Client: The target is acyl carrier protein from Vibrio: MDTKSTLLVILHHANEVTDHHLEGTFKLMKNAVQRVSSEEIDWHLMNGLSDEDILLLLLLHDTDLSVQYRPSHIEEMVRFIVELGNSYQLGPKTYTLH

The starting antibody Fv, numbered sequentially along each chain, is: VH: QVQLVQSGAEVKKPGSSVKVSCKASGYNILYNLTHWVRQAPGQGLEWMGVILPLFNKKDYNQRFKGRVTITADESTSTAYMELSSLRSEDTAVYYCARSTVVGIPLDYWGQGTLVTVSS VL: DIVMTQTPLSLSVTPGQPASISCRSSRSLVYSSGNSLLHWYLQKPGQSPQLLIYKASNQFIGVPDRFSGSGSGTDFTLKISRVEAEDVGVYYCSQSMEHPLTFGQGTKLEIK

Modelled complex:
Amino acid sequence: MDTKSTLLVILHHANEVTDHHLEGTFKLMKNAVQRVSSEEIDWHLMNGLSDEDILLLLLLHDTDLSVQYRPSHIEEMVRFIVELGNSYQLGPKTYTLH
Amino acid sequence: QVQLVQSGAEVKKPGSSVKVSCKASGYNILYNLTHWVRQAPGQGLEWMGVILPLFNKKDYNQRFKGRVTITADESTSTAYMELSSLRSEDTAVYYCARSTVVGIPLDYWGQGTLVTVSS
Amino acid sequence: DIVMTQTPLSLSVTPGQPASISCRSSRSLVYSSGNSLLHWYLQKPGQSPQLLIYKASNQFIGVPDRFSGSGSGTDFTLKISRVEAEDVGVYYCSQSMEHPLTFGQGTKLEIK
């Protein structure tokens, strides 16, 4: 499963776990992920980053999210989403917030 | 308004080091790429390296054989390039330039810093 | 390293006339999206480089419509439909397909 598909699954599961109470927020995040082409990321530099780190970068650069959330809140949201994803066994990847 | 402002010109002796600063405004350097590119007098452009400060990810042009060190300080919104073991052929204008993680070109450039290496 | 080759290296143009600069890469610059990671810069006398065209054909913000880029893969062209005095300087093509980023030799445009 490619990175984009993995991120969309993580976001879907987080929305399910929250009983859709944050559906508007997850819709914004889903749209941000869907806008990105993998080729417009400098993959030479990004080698070794987790899907979570890539999600964070994508969300930090998204205009719609930056209108509504400060960068520190986006960082916290990514960590929260990863913790929720672990409860759904999204695969072998784990998130480590630094 | 995106702006990159570099430190002033320097005159150095062979064998010494130089550290050039690049202060960014209008965007957060933590989340963006800062590149260093140099231009010897009357010559073209040569890429030196890049940093993404958020994850301390760096890559360097191997032509410099480990003489280049690129760093960033988020608290001052400033990137740095240090070139050691200077030679006369390192005489050049040194530029910092930005790209985003998405989109990729060097869209905004600093004004350049002349480094002259002479005995 | 990807070698970028520009032709001509010098160009003298009468104001109001078109100009064309060619750039060739030693390897394909087409990425999986179909975009070519080829960019054009202008360095005016005494100034730092400025972005004109990114990903072969996209005009950067504030760039006049008389500048256009075309091509794909290994063969690219920058065109100026009507050269003006402010267009004087050195034009560089560059690739961002891989590190190190590399530039063409430059094409000096002069008004005659």

Consultant: All structures and outcomes here are computed predictions, and real binding may differ.

Client: The first round is VH L52V + VL Y31H. VH L52 rests against the target's M46 and L57, and VL Y31 against its E39 and W43. Does predicted binding get worse or better?

Consultant: Worse, most likely. No reliable pose emerges, so contacts cannot explain why. The starting design remains the incumbent, our best so far.

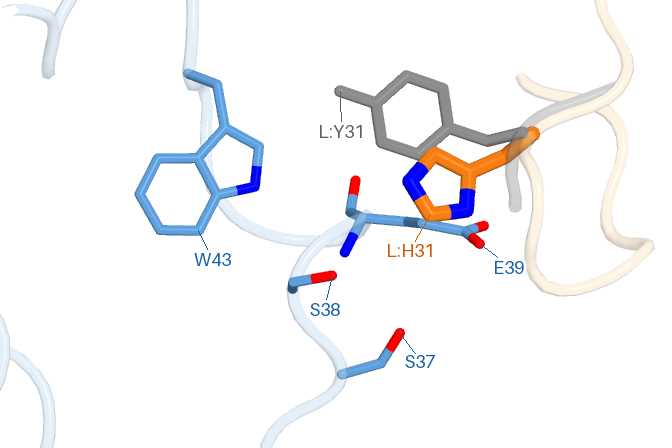
VL Y31H overlaid on the earlier pose, with the old side chain gray, the new orange, and target E39 and W43 blue. These views use one predicted model apiece and draw its polar contacts as dashes; the text counts only contacts that most of the models share.

Client: VH L54 touches target L56 and L57. Does VH L54Y + VL Y31D make the modelled binder stick better?

Consultant: No, predicted binding stays roughly where it was, so neither is kept. VH Y54 retains only target L56. VL D31 hydrogen-bonds to target S37, but repulsion from nearby E39 may offset that.

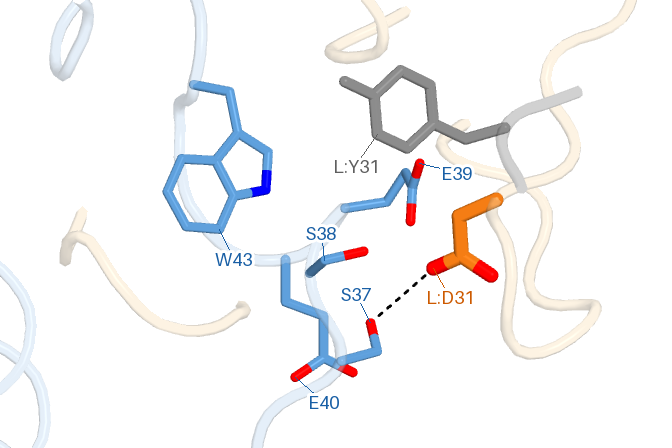
VL Y31D near target S37, E39 and W43.

Client: VH L33 meets target L45, while VH I104 has no steady partner. Your verdict on VH L33I + VH I104L: tighter, looser or the same?

Consultant: Tighter, by prediction, making this the incumbent. VH I33 still meets target L45, VH L104 reaches target E40, and VL K55 gains a salt bridge to target E39. The shifted branching may fit better, though either mutation could be responsible.

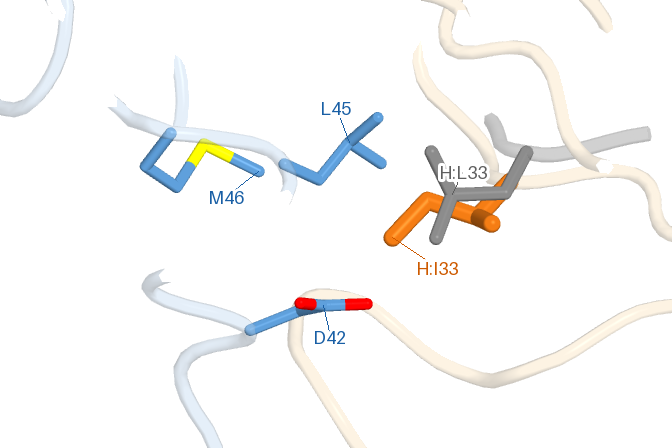
VH L33I near target D42, L45 and M46.

Client: VH Y31 contacts target L60, H61 and P71, VH K58 grazes target L45, and VL Y31 contacts target E39 and W43. Would VH Y31N + VH K58T + VL Y31L make the binder better?

Consultant: Probably not; it looks unchanged, and the incumbent stays. VH N31 gives up target P71, and VH T58 remains peripheral. VL L31 lies against target E39 and E40, but VL N35 and VL K55 lose E39, so the changes may cancel.

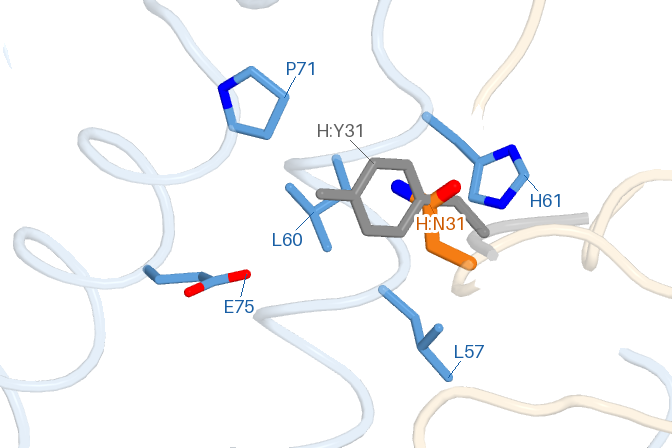
VH Y31N near target L60, H61 and P71.

Client: Neither VH T100 nor VL L101 steadily contacts the target. Does VH T100K + VL L101F favour binding or disfavour it?

Consultant: Neither, the predictions suggest, so both are dropped. VH K100 reaches target H61 and VL F101 brushes target D42, but lost hydrogen bonds to target E39 may balance the gains.

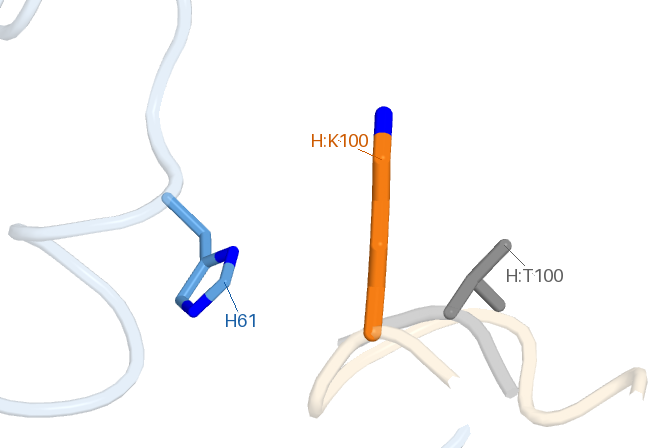
VH T100K beside target H61.

Client: VH V50 touches target L45, VH F55 covers target L49, D53 and L57, and VH G103 shares a backbone hydrogen bond with target E40. Is binding worse or better with VH V50L + VH F55W + VH G103V?

Consultant: Predicted to be far worse, so the incumbent stands. There is no trustworthy pose to interpret. All three residues grow, so crowding is plausible, as is backbone strain from replacing glycine.

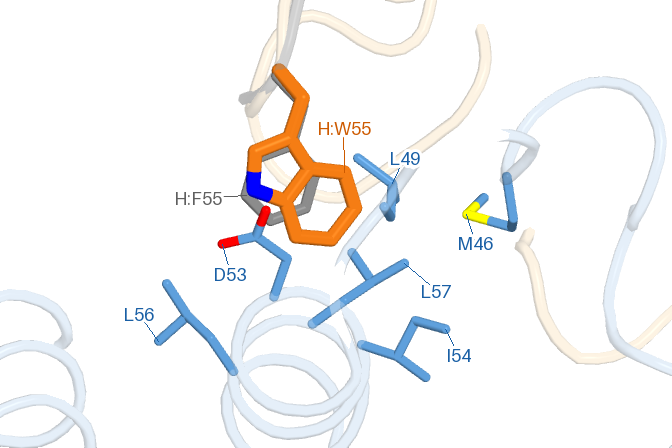
VH F55W overlaid on the earlier pose, near target L49, D53 and L57.

Client: VH V101 touches only target H61, while VL Y31 touches target E39 and hydrogen-bonds to W43. Does VH V101I + VL Y31L make the binder stick better?

Consultant: Yes, predicted binding improves, and both carry forward. VH I101 reaches target M46, L57 and L58 as well as H61. VL L31 meets target E39 and E40, and VL S32 gains hydrogen bonds to E39. Isoleucine's extra carbon plausibly fills a hydrophobic hollow, though its effect is not isolated.

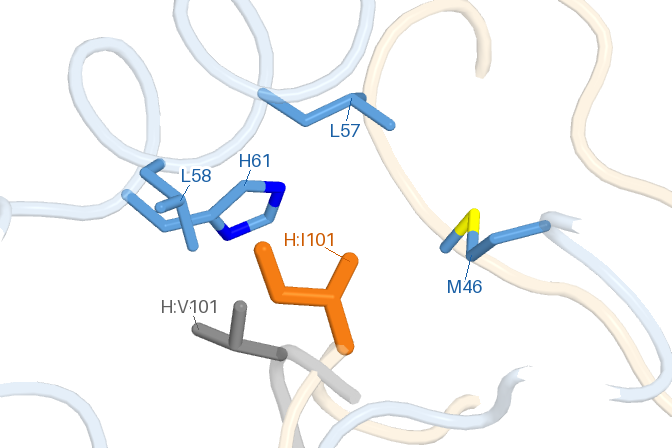
VH V101I among target M46, L57, L58 and H61.

Client: VH Y31 now contacts target L60, H61, P71 and E75, and VL M97 skims target H44. Is VH Y31N + VL M97L tighter, looser or the same?

Consultant: The same, as modelled, so neither stays. VL L97 still skims target H44, and VH N31 keeps only target L60 and H61. The tyrosine's longer reach appears dispensable.

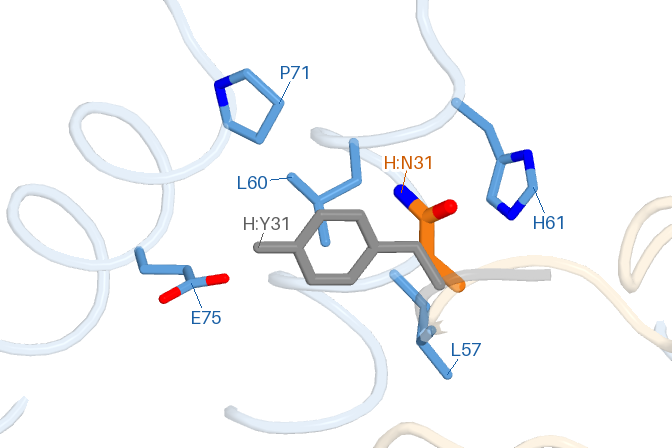
VH Y31N with target L60, H61, P71 and E75.

Client: VH L106 has no stable target contact, and VL E98 grazes target H44. Would VH Y31N + VH L106F + VL E98D be an improvement?

Consultant: Probably not; it looks unchanged, and the incumbent holds. VH N31 behaves as in the previous round, and VH F106 finds no partner. VL D98 hydrogen-bonds to target H44, perhaps gaining little over bonding to water.

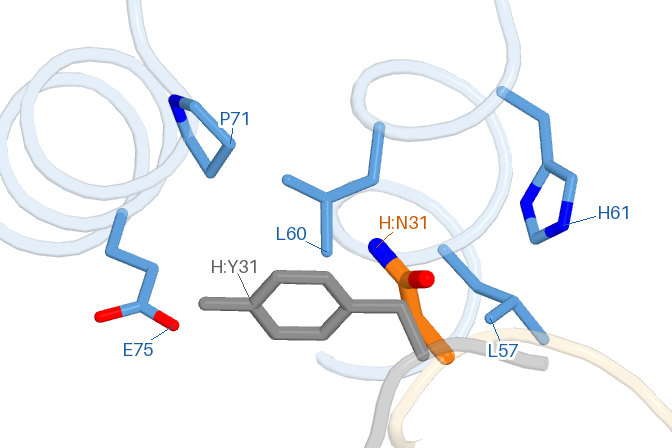
VH Y31N beside target L57, L60 and H61.

Client: VL L31 lies against target E39 and E40, with VL E98 still grazing target H44. Does VL L31Y + VL E98D favour binding or disfavour it?

Consultant: Disfavours it, by prediction, so both are dropped. VL Y31 hydrogen-bonds to target W43 and the backbone of E39 and I41, and VL D98 to target H44. However, VL S32 loses its backbone bond to target E39. Leucine may seat this loop better despite making fewer hydrogen bonds.

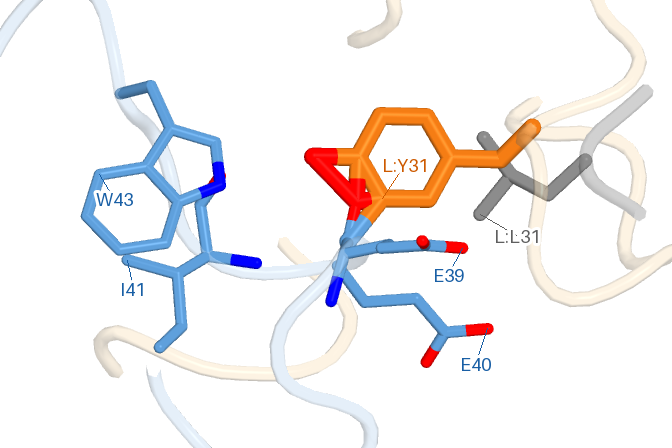
VL L31Y near target E39, E40, I41 and W43.

Client: VH I33 sits against target L45, and VH Y31 spans target L60, H61, P71 and E75. Does VH Y31L + VH I33A make predicted binding worse or better?

Consultant: Far worse, most likely, leaving the incumbent in place. VH L31 keeps target L60 and H61, but VH A33 hardly reaches target L45. Since losing the tyrosine is tolerated in other rounds, I suspect the lost hydrophobic cover on L45.

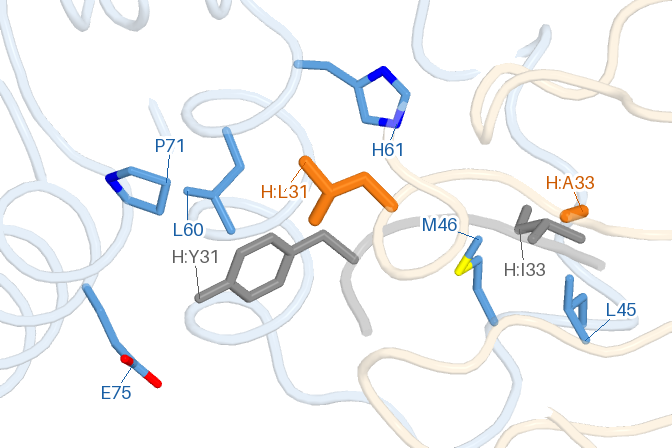
VH Y31L + VH I33A near target L45, L60 and H61.

Client: VH Y31 has those same partners, VH K58 skims target L45, and VL L101 has no steady contact. Does VH Y31N + VH K58T + VL L101F make the binder stick better?

Consultant: Yes, predicted binding improves greatly, and this becomes the incumbent. VH N31 touches target L60 and hydrogen-bonds to its backbone, while VH T58 and VL F101 merely brush target L45 and D42, respectively. Elsewhere, VH D59 gains a hydrogen bond to target H44, and VH V102 reaches target H61. Each mutation also appears in a neutral round, so the benefit probably depends on the combination and its background.

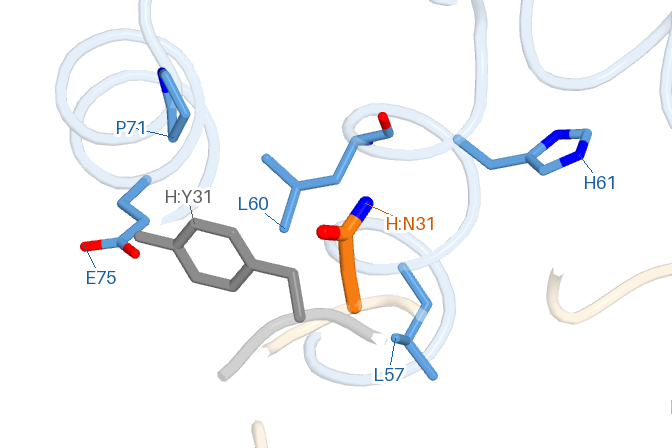
VH Y31N alongside target L60, H61 and E75.

Client: VH N31 holds target L60, and VH I101 touches target M46, L57 and H61. Your verdict on VH N31D + VH I101F: tighter, looser or the same?

Consultant: Looser, as computed, so neither is kept. VH D31 loses the bond to target L60's backbone. VH F101 adds target I41, D42 and L58, but VH L54 leaves target L56 and L57, and VH D59 releases target H44. The ring may displace its neighbours.

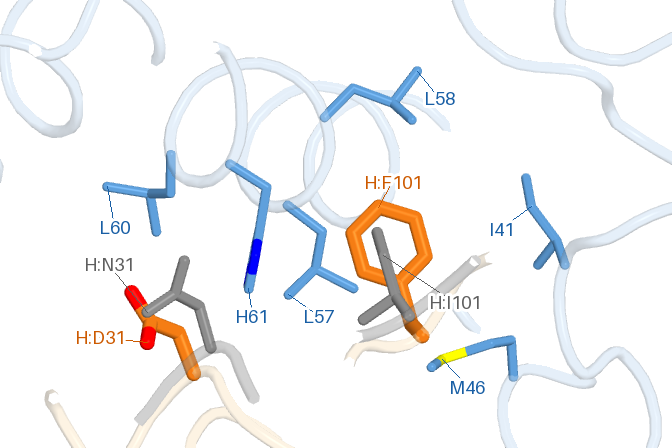
VH N31D + VH I101F near target M46, L57, L60 and H61.

Client: VH V102 touches target E40 and H61, and VL L31 touches target E39 and E40. Would VH V102Y + VL L31R make the binder better?

Consultant: Probably not; it looks far worse, and the incumbent stays. VH Y102 shifts to target L58. VL R31 bonds to the backbone of target E39 and I41 without forming a salt bridge. The hydrogen bonds to target L60 and H44 disappear, suggesting that the added bulk disturbs the fit.

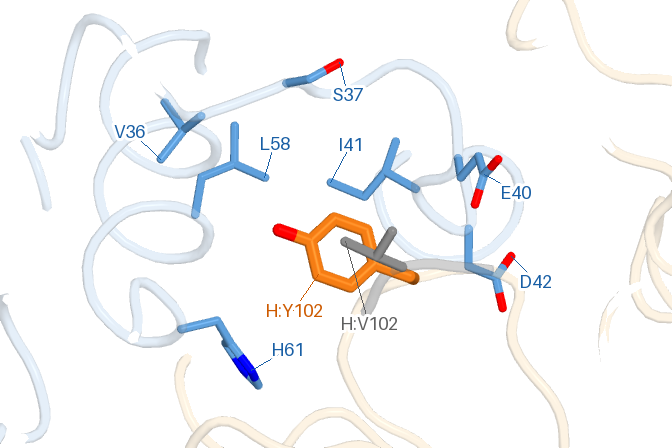
VH V102Y near target E40, L58 and H61.

Client: VH I101 still meets target M46, L57 and H61, and VH L104 touches target D42. Does VH I101Y + VH L104I favour binding or disfavour it?

Consultant: It strongly disfavours predicted binding, so both are dropped. VH Y101 gains target L58 and a backbone bond to D42 but loses M46. VH I104 has no steady contact, and VH D59 again releases target H44. A ring at VH 101 may be too large, though neither aromatic appears alone.

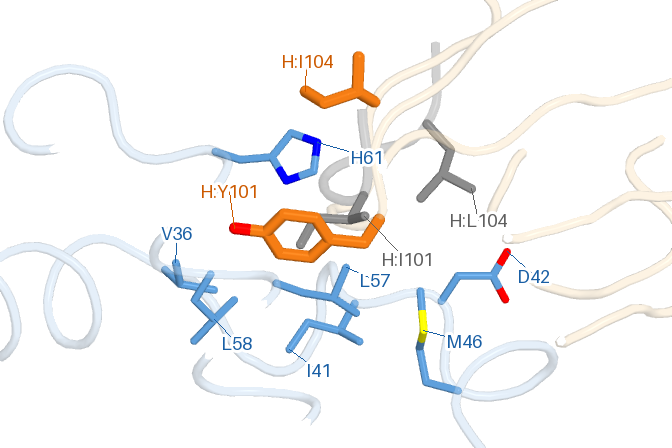
VH I101Y + VH L104I near target D42, M46, L58 and H61.

Client: Which design is best overall?

Consultant: The one carrying VH Y31N + VH L33I + VH K58T + VH V101I + VH I104L + VL Y31L + VL L101F, predicted to bind far better than the start: VH: QVQLVQSGAEVKKPGSSVKVSCKASGYNILNNITHWVRQAPGQGLEWMGVILPLFNKTDYNQRFKGRVTITADESTSTAYMELSSLRSEDTAVYYCARSTIVGLPLDYWGQGTLVTVSS VL: DIVMTQTPLSLSVTPGQPASISCRSSRSLVLSSGNSLLHWYLQKPGQSPQLLIYKASNQFIGVPDRFSGSGSGTDFTLKISRVEAEDVGVYYCSQSMEHPFTFGQGTKLEIK

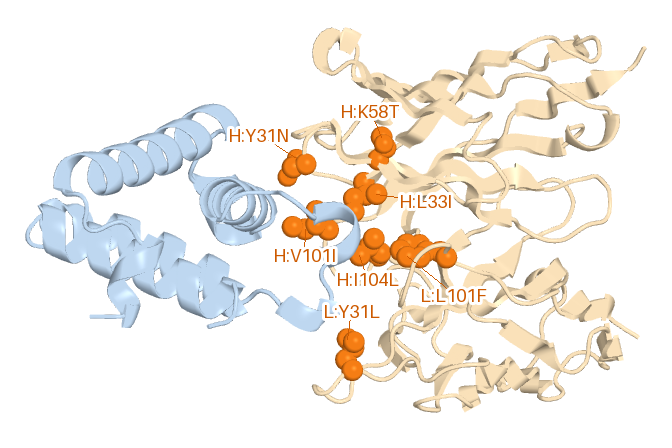
The final complex, with the target pale blue, the binder pale orange and mutated side chains as orange spheres.

Client: What does this target want from a binder?

Consultant: The predictions favour closely fitted hydrophobic side chains on its helices. VH I33 and VH V50 cover target L45, while VH L52, VH L54, VH F55 and VH I101 surround target L57. Beside them, VH V102 and VH L104 supply moderately sized aliphatic contacts.

At the target's acidic E39, E40 and D42, they favour VL L31 with polar partners: VL S32, VL N35, VL K55 and VL H99. They also favour VH N31, VH T58 and VL F101 together, with hydrogen bonds from VH N31 to target L60 and from VH D59 to target H44.

Although mutations in combination leave individual blame uncertain, the predictions argue against shrinking VH 33 or VH 52, placing aromatics at VH 101 or VH 102, and enlarging VH 50, VH 55 and VH 103 together.